An aspartate in a loop of the target sits where all three heavy-chain CDRs of the starting antibody converge. The target is a DUF6907 domain-containing protein from Actinomadura, possibly a single domain of it, and the binder is an Fv. All structures and binding effects described here are model predictions, not experimental findings.

Target sequence: MNTITTRDGLQVTLQPCPTWCTTDHFDPGTYLHLEDGFHHLSEPVDILTTDISRIPDGEPTTVQMRLKAFTAPLNAAPGPTRVELALLDNEDAAVELTPQLARRIAAALHALGERAER

Starting Fv: VH: EVQLVESGGGVVQPGGSLRLSCAASGFTFSDHNMHWVRQAPGKGLEWVSVIRKDIYDKYYADSVKGRFSISRDDSKNSLYLQMNSLRTEDTALYYCAKRGDKDKKDKGHYISGLGVWGQGTTVTVSS VL: QSVLTQPPSASGTPGQRVTISCSGSSSILELRPVNWYQQLPGTAPKLLIYSNKRRLSGVPDRFSGSKSGTSASLAISGLQSEDEADYYCAALLIPGVWVFGGGTKLTVL

This is the structural model for those sequences.
């Protein structure tokens, strides 16, 4: 557990980061935005895909997936872990999936992939 | 016509504070992540911070974490940057920016880069 | 995180072809679309190229982008005096988080 002092002098004891978090949120000299909250992020899984644009010679895009959790303002512990899914063609678009929804989507994609090969 | 207009820059001593604003028009502000990017005199571009649409996730460059706080007011189409504990190395022209709209030439694609920039507002931190 | 590396300067004479490079780690550059920005003196940056090679409307055909492995390139053919500017590559690390290269000052001799 780590105890840190807010700008207002309030002491908050934080739970450790999730095991998959790649950021050392408690690195000495790093100020956490307890008033804004902060994110825990895993290493991404990046998969290059074929660009589905109507432009000939389309350039590949990237599907990015990662684990993500948020420690809300003044909260001692990370919230629930989500799977973030994004296409890096549009920085405004990402979806957060519950673990169950992520598994359902994966199963559906797998089944459709098998059907498409038949 | 999409416009971003920054304001609130000025001269301040080290350790001081400033609050920058960016007024947006010509697009649905609440649908976009909004960014601050800065450029020190004679130096290159440095991405500073983003506040994401919808859930308002906030991310910061390591150089400003703990000192700067980004916020937005979707009802006023406005983006803000609260800068505290300013240092001389924070001296820069501060731009607000967002993703461009769909490319007219390529209707199936959003522009994946920062396609809309304001004129910038100057922050000078000196004794 | 890894920084995108650009040469600090480049030069050419009118009519020549110049290439500006951008390099980085495989986790940054190989797996991610690269953008290119032009900044004329005293102006805000302007996006030229997105998604490695796609030119924005209004960008002349003599500007082209490419990427191979951990290196991306902006090429300018038929160099003109108005091309004298600073050029930046950039990549999207996660939705909303960008990194810029250090910039290349292009001089037209």
């Amino acid at each position: 557990m780590n105890t840190i002092t807010t700008r207002d002098g309030l002491q908050v004891t934080l739970q450790p980061c999730p095991t998959w978090c790649t950021t050392d949120h408690f690195d000495p000299g790093t100020y956490l935005h307890l008033e804004d909250g902060f994110h825990h992020l895993s290493e991404p899984v990046d998969i290059l895909t074929t660009d589905i644009s109507r432009i000939p010679d389309g350039e590949p895009t990237t599907v990015q997936m990662r684990l993500k959790a948020f420690t809300a303002p003044l909260n001692a512990a990370p919230g629930p872990t989500r799977v973030e899914l994004a296409l890096l063609d549009n920085e405004d678009a990402a979806v957060e999936l519950t673990p169950q929804l992520a598994r359902r989507i994966a199963a559906a994609l797998h089944a459709l992939g098998e059907r498409a090969e038949r | 016509e999409v416009q971003l207009v920054e304001s609130g820059g000025g001269v301040v001593q080290p350790g001081g504070s400033l609050r920058l604003s960016c007024a947006a028009s010509g697009f649905t502000f609440s649908d976009h992540n909004m960014h601050w990017v800065r450029q020190a005199p004679g130096k290159g571009l440095e991405w500073v911070s983003v506040i994401r649409k919808d859930i308002y996730d906030k991310y910061y460059a390591d150089s400003v974490k703990g000192r700067f706080s980004i916020s937005r007011d979707d009802s006023k189409n406005s983006l803000y940057l609260q800068m505290n504990s300013l240092r001389t190395e924070d001296t820069a022209l501060y731009y607000c920016a967002k993703r461009g709209d769909k490319d007219k030439k390529d209707k199936g694609h959003y522009i994946s880069g920062l396609g809309v920039w304001g004129q910038g507002t100057t922050v000078t931190v000196s004794s | 995180q890894s920084v995108l590396t650009q040469p600090p300067s480049a030069s050419g004479t009118p009519g020549q072809r110049v290439t500006i490079s951008c390099s980085g780690s495989s986790s940054i550059l190989e797996l991610r679309p690269v953008n290119w920005y032009q900044q004329l003196p005293g102006t805000a940056p302007k996006l030229l190229i997105y998604s490695n090679k796609r030119r924005l409307s209004g960008v002349p055909d003599r500007f082209s982008g490419s990427k191979s492995g951990t290196s991306a390139s902006l090429a300018i053919s038929g160099l003109q005096s108005e091309d004298e500017a600073d050029y930046y590559c950039a990549a999207l690390l996660i939705p909303g988080v960008w990194v810029f290269g250090g910039g290349t000052k292009l001089t037209v001799l």

Numbering is sequential along each chain. Binder residues are marked VH or VL, and unmarked residues, such as that aspartate, Asp92, belong to the target. Each variant is compared with the parent sequence, the best design so far.

## Variant 1: arginines in both CDR3 loops

Problem: What do VH Ile111→Arg and VL Trp98→Arg do beside an acidic target loop?

Solution: Predicted binding is essentially unchanged. VL Arg98 replaces the tryptophan's packing on Glu91 with a salt bridge, while VH Arg111 only brushes Asp89. The new charge pair may merely compensate for the lost ring. Neither substitution is kept.

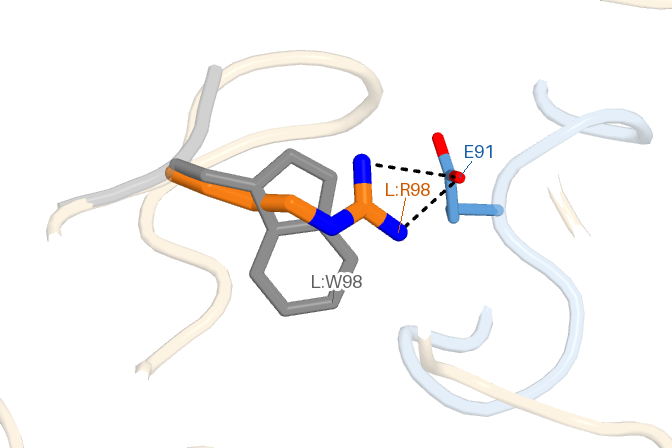
VL Trp98→Arg beside Glu91, with the old side chain in gray, the new one in orange and the target in blue. Dashes in these pictures mark polar contacts in a single prediction; the text counts only contacts that most of the models share.

## Variant 2: two nonpolar exchanges

Problem: How does the Fv respond to VL Pro33→Ala in CDR-L1 and VL Leu93→Phe in CDR-L3?

Solution: It performs about like the parent sequence in silico. The alanine gives up the proline's packing on Leu88, and position 93 loses its backbone hydrogen bond to Gln64. These contacts seem dispensable here, but the parent sequence stays.

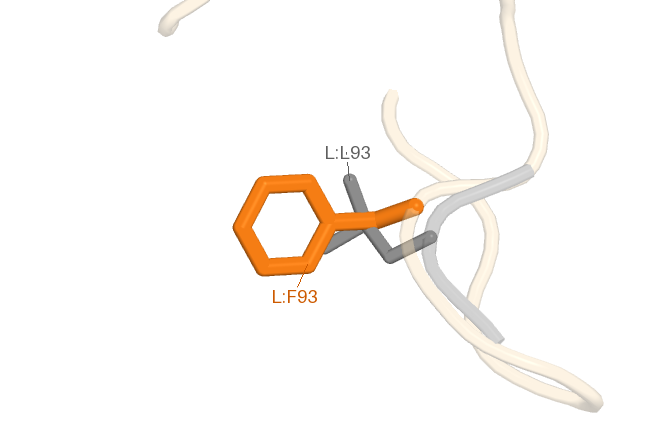
VL Leu93→Phe, with no target residue near enough to be drawn.

## Variant 3: a pair of valines

Problem: What follows from VH Tyr59→Val in CDR-H2 together with VL Leu93→Val?

Solution: A predicted loss. VL Val93 keeps the backbone hydrogen bond to Gln64, but VH Val59 loses the tyrosine's packing against His39, a strand residue. The missing aromatic ring is the likelier cause, although the pair does not isolate it.

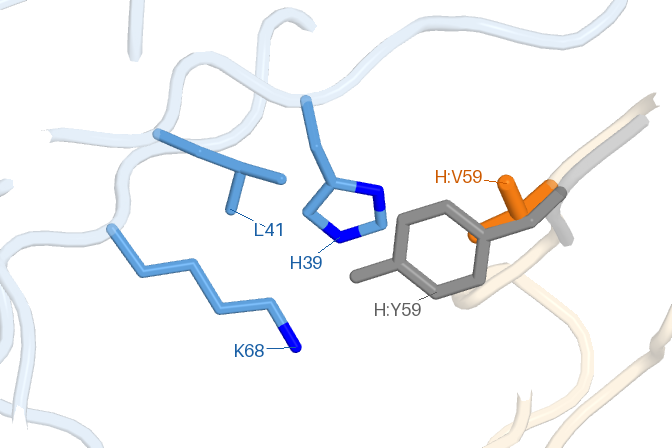
VH Tyr59→Val near His39, Leu41 and Lys68.

## Variant 4: neighbours in CDR-H3

Problem: How do VH Tyr110→Trp and VH Ile111→Asn fare together?

Solution: The predicted effect is neutral. Tryptophan rests on Asn90 as tyrosine does, and position 111 has no lasting contact either way. VH His32 and VH Asn33 lose their hydrogen bonds to Asp92 without evident cost. The parent sequence is retained.

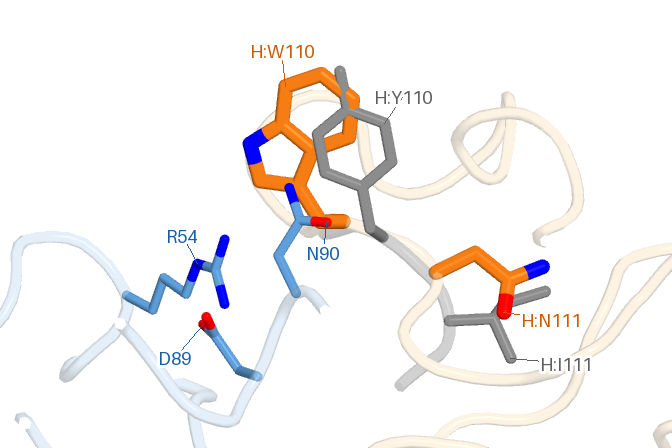
VH Tyr110→Trp and VH Ile111→Asn near the target's Arg54, Asp89 and Asn90.

## Variant 5: the charges of CDR-H2

Problem: What happens with VH Arg52→Thr and VH Asp57→Asn?

Solution: The variant underperforms in silico. In the parent sequence, VH Arg52 pairs with Glu84 and VH Asp57 with Lys68, though each also lies near like charge. Both salt bridges disappear. The asparagine hydrogen-bonds to His39 and Glu96, which apparently cannot make up for them.

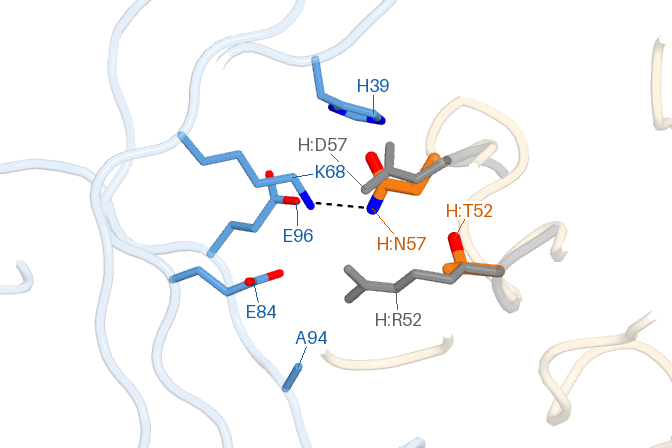
VH Asp57→Asn and VH Arg52→Thr facing His39, Lys68, Glu84 and Glu96.

## Variant 6: serine and lysine

Problem: What is the effect of VH His109→Ser in CDR-H3 with VL Arg54→Lys in CDR-L2?

Solution: No clear change is predicted. The serine gains a hydrogen bond to the target's Arg54, while the lysine ends up near that same positive side chain. Attraction and repulsion may cancel, and neither substitution is adopted.

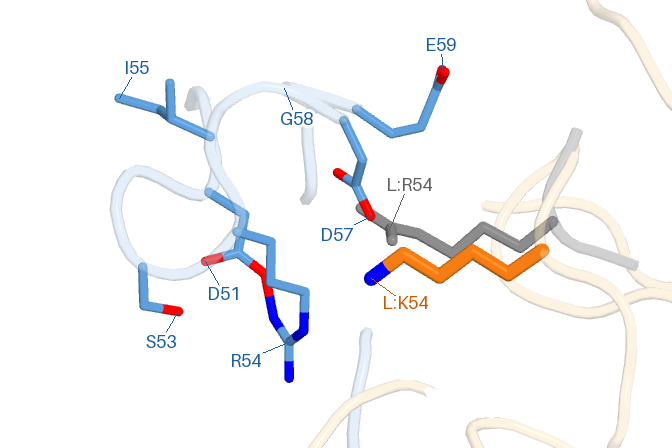
VL Arg54→Lys near the target's Arg54, Asp57 and Glu59.

## Variant 7: a pair of serines

Problem: How does the design respond to VH Asp57→Ser and, in CDR-L1, VL Arg32→Ser?

Solution: The pair is expected to hurt. VH Ser57 loses the salt bridge to Lys68 and the hydrogen bond and packing with His39, while VL Ser32 loses the salt bridge to Asp46. Either could be responsible, though variant 5 also casts suspicion on removing the aspartate.

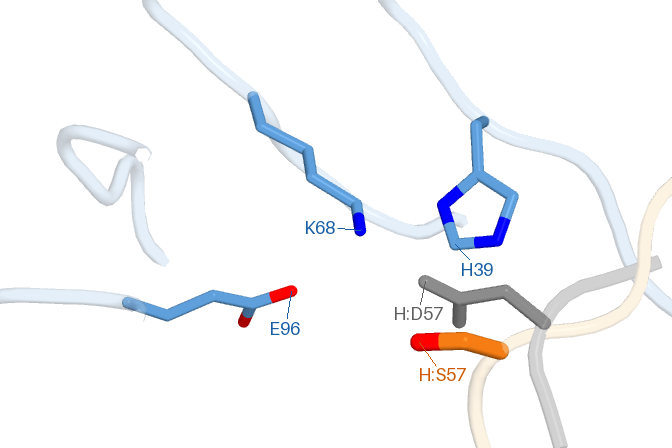
VH Asp57→Ser near His39, Lys68 and Glu96.

## Variant 8: the middle of CDR-H3

Problem: What comes of VH Asp106→Lys with VH His109→Ser?

Solution: The variant is level with the parent sequence in silico and is set aside. Position 106 has no stable target contact with either charge. VH Ser109 only grazes Ile55 this time, so its earlier hydrogen bond looks unreliable.

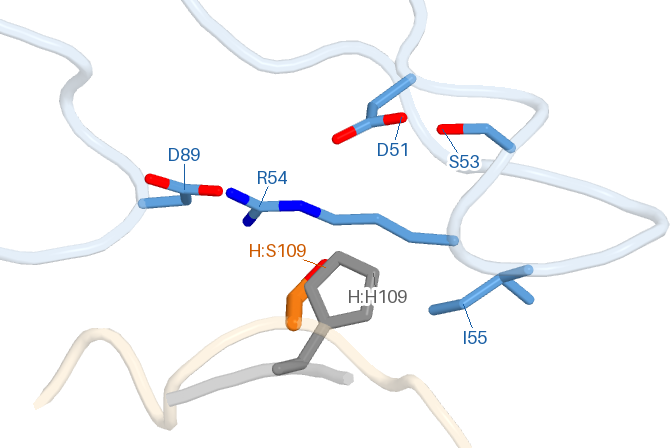
VH His109→Ser near the target's Arg54, Ile55 and Asp89.

## Variant 9: exchanging two arginines

Problem: What do VH Arg52→His and VL Arg54→Asn do?

Solution: They bring a predicted loss. Histidine, shorter and mostly uncharged, does not sustain the salt bridge to Glu84. VL position 54 touches the target only lightly before and after. As in variant 5, the evidence points toward VH Arg52 without isolating it.

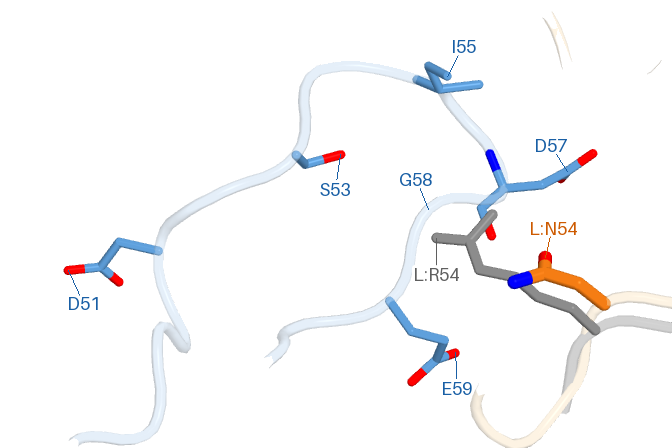
VL Arg54→Asn near the target's Ile55, Asp57 and Glu59.

## Variant 10: two isoleucines

Problem: What results from VH Ile55→Trp in CDR-H2 and VL Ile94→Gln in CDR-L3?

Solution: The variant outperforms the parent sequence in silico. VL Ile94 merely skims Leu41, Gln64 and Arg66, whereas glutamine hydrogen-bonds to Arg66, and an amide plausibly suits that charged neighbour better. VH Trp55 makes no lasting contact, so its share is unknown. Both substitutions enter the new parent sequence.

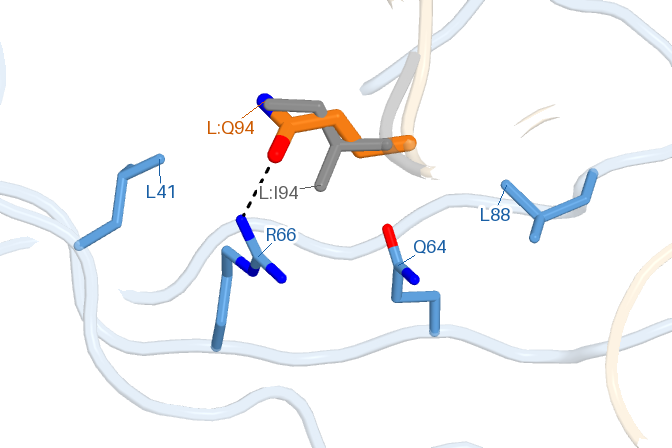
VL Ile94→Gln among Leu41, Gln64, Arg66 and Leu88.

## Variant 11: CDR-L1 and CDR-L2

Problem: How do VL Glu30→Gln and VL Ser51→Lys affect the design?

Solution: Predicted binding holds steady. Position 30 stays at the fringe of Leu48. The lysine reaches Asp89 but lies against it without forming a salt bridge, which may be why little changes. Neither is carried forward.

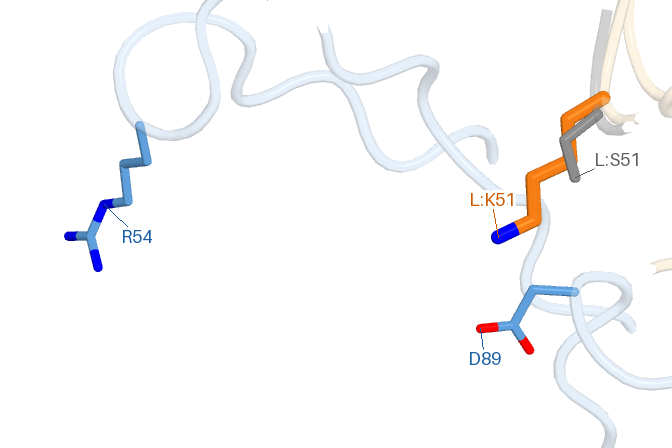
VL Ser51→Lys near the target's Arg54 and Asp89.

## Variant 12: a lysine and an arginine

Problem: What follows from VH Lys105→Glu in CDR-H3 with VL Arg32→Leu?

Solution: A predicted gain, and both join the parent sequence. Leucine gives up the salt bridge to Asp46 and only lightly meets Asp46, Thr62, Gln64 and Leu88, while VH position 105 stays out of steady contact. Elsewhere, VH Tyr110 now packs against Asp89 and VL Gln94 against Arg66. Neighbours may settle better, but the direct contacts do not explain the gain. The Asp46 bridge seems expendable, shifting suspicion in variant 7 toward VH Asp57→Ser.

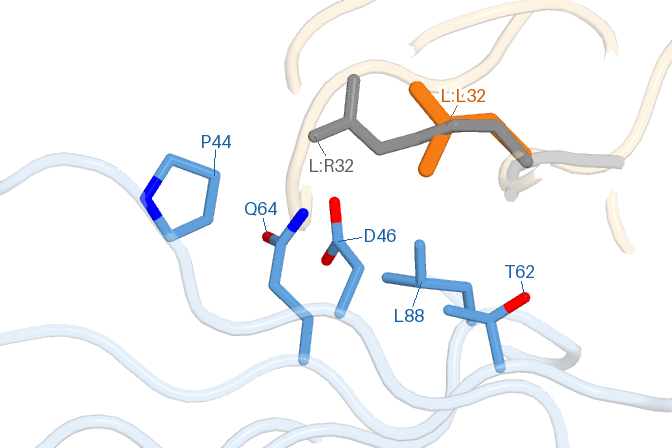
VL Arg32→Leu near Asp46, Thr62, Gln64 and Leu88.

## Variant 13: a tyrosine out, a tyrosine in

Problem: What happens when VH Tyr59→Asp accompanies VL Leu92→Tyr in CDR-L3?

Solution: The predicted loss is large, and the model cannot place the Fv reliably. In the parent sequence, VH Tyr59 lies against His39 and hydrogen-bonds to Lys68, while VL Leu92 nestles against Leu88 and Glu91. Removing one ring or crowding in the other could be responsible, but there are no trustworthy new contacts to inspect.

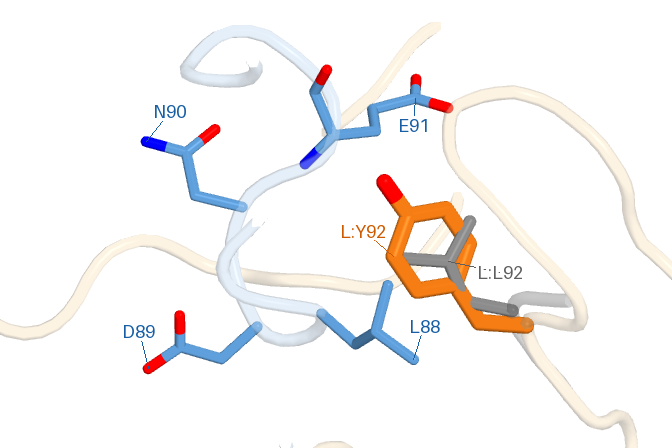
VL Leu92→Tyr near Leu88, Asp89, Asn90 and Glu91.

## Variant 14: glycine and proline

Problem: How do VH Gly108→Val in CDR-H3 and VL Pro95→Phe in CDR-L3 fare?

Solution: They underperform badly in silico, again without a dependable binding pose. VL Pro95 normally sits on Ala86, Leu88 and Ala94, a nonpolar patch that may lack room for phenylalanine. VH Gly108 has no stable contact, but glycine can adopt backbone angles that valine cannot. Either loop might be distorted.

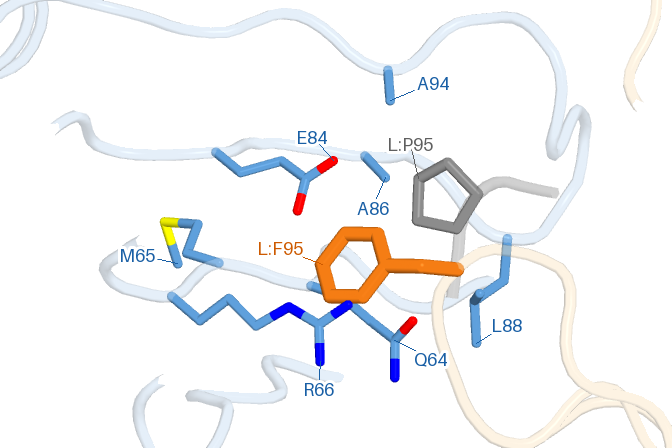
VL Pro95→Phe near Arg66, Ala86, Leu88 and Ala94.

## Variant 15: longer side chains in CDR-H3

Problem: What is the effect of VH Gly108→Leu with VH Ser112→Arg?

Solution: The pair is expected to hurt considerably. The arginine keeps the serine's packing on Asp89, bonds to its backbone and forms salt bridges with Glu59 and Asp89. However, VH His32 and VH Asn33 lose hydrogen bonds to Asp92, as does VH Arg99 to Asn90. VH Leu108 finds no steady partner. A displaced CDR-H3 could outweigh the new charge pairs.

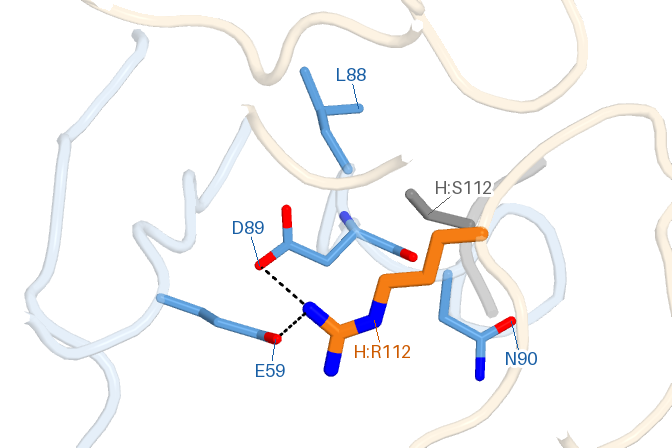
VH Ser112→Arg near Glu59, Leu88, Asp89 and Asn90.

## Variant 16: both CDR2 loops

Problem: What do VH Tyr59→Trp and VL Asn52→Val do together?

Solution: The variant falls far below the parent sequence in silico. Tryptophan covers His39 and Leu41 but lacks the hydroxyl that bonds to Lys68. Valine cannot replace the asparagine's hydrogen bond to Glu59 and hardly reaches that residue. Both polar contacts may matter more than added nonpolar surface.

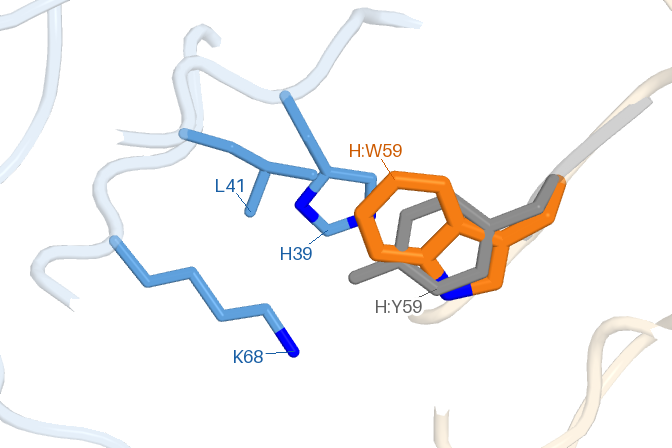
VH Tyr59→Trp near His39, Leu41 and Lys68.

## Variant 17: asparagine and arginine in CDR-H3

Problem: What comes of pairing VH Tyr110→Asn with VH Ser112→Arg?

Solution: A loss is predicted. Asparagine surrenders the ring's packing on Asp89 and Asn90. Arginine again bridges to Glu59 and Asp89, and the hydrogen bonds from VH His32 and VH Asn33 to Asp92 again vanish. VL Asn52 also loses its bond to Glu59, suggesting that the arginine competes with existing contacts.

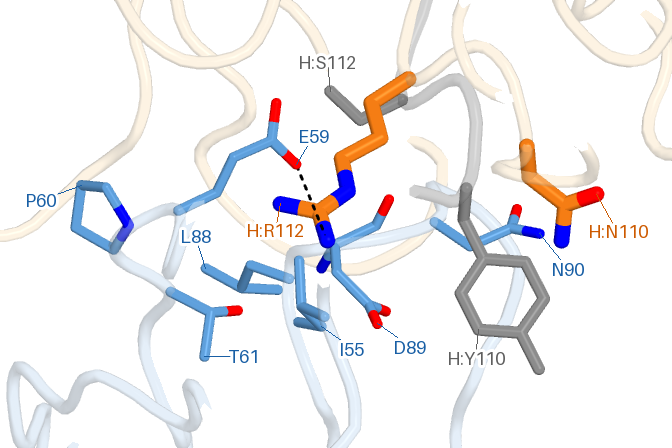
VH Ser112→Arg and VH Tyr110→Asn near Glu59, Asp89 and Asn90.

## The resulting design

Variant 12 is the best overall, carrying VH Ile55→Trp, VH Lys105→Glu, VL Arg32→Leu and VL Ile94→Gln. It far outperforms the starting Fv in silico, although confidence in its modelled interface is only moderate.

Final Fv: VH: EVQLVESGGGVVQPGGSLRLSCAASGFTFSDHNMHWVRQAPGKGLEWVSVIRKDWYDKYYADSVKGRFSISRDDSKNSLYLQMNSLRTEDTALYYCAKRGDKDKEDKGHYISGLGVWGQGTTVTVSS VL: QSVLTQPPSASGTPGQRVTISCSGSSSILELLPVNWYQQLPGTAPKLLIYSNKRRLSGVPDRFSGSKSGTSASLAISGLQSEDEADYYCAALLQPGVWVFGGGTKLTVL

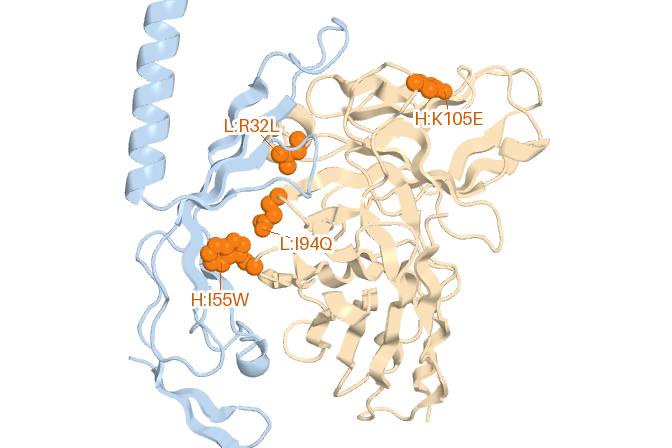
The final complex, with the target in pale blue, the binder in pale orange and the substituted side chains as orange spheres.

## What the target asks of a binder

Because substitutions come in pairs, preferences at single positions remain inferences. On the target's strands, the predictions favor complementary charges, with VH Arg52 facing Glu84 and VH Asp57 facing Lys68. They also favor tyrosine at VH 59, whose ring meets His39 and whose hydroxyl reaches Lys68, and glutamine at VL 94 beside Arg66.

Along the loop from Asp89 to Asp92, the favored arrangement keeps VH His32, VH Asn33 and VH Arg99 around Asp92, an aromatic ring at VH 110 and a small residue at VH 112. Compact nonpolar side chains, VL Leu92 and VL Pro95, suit the patch around Leu88, and the amide of VL Asn52 suits Glu59.

The predictions argue against replacing VH Gly108 with a bulky residue, putting aromatic rings at VL 92 or VL 95, or stripping the charges from VH 52 and VH 57. Nor do they reward salt bridges for their own sake: both variants with VH Arg112 underperform in silico, while the best design does without the bridge to Asp46.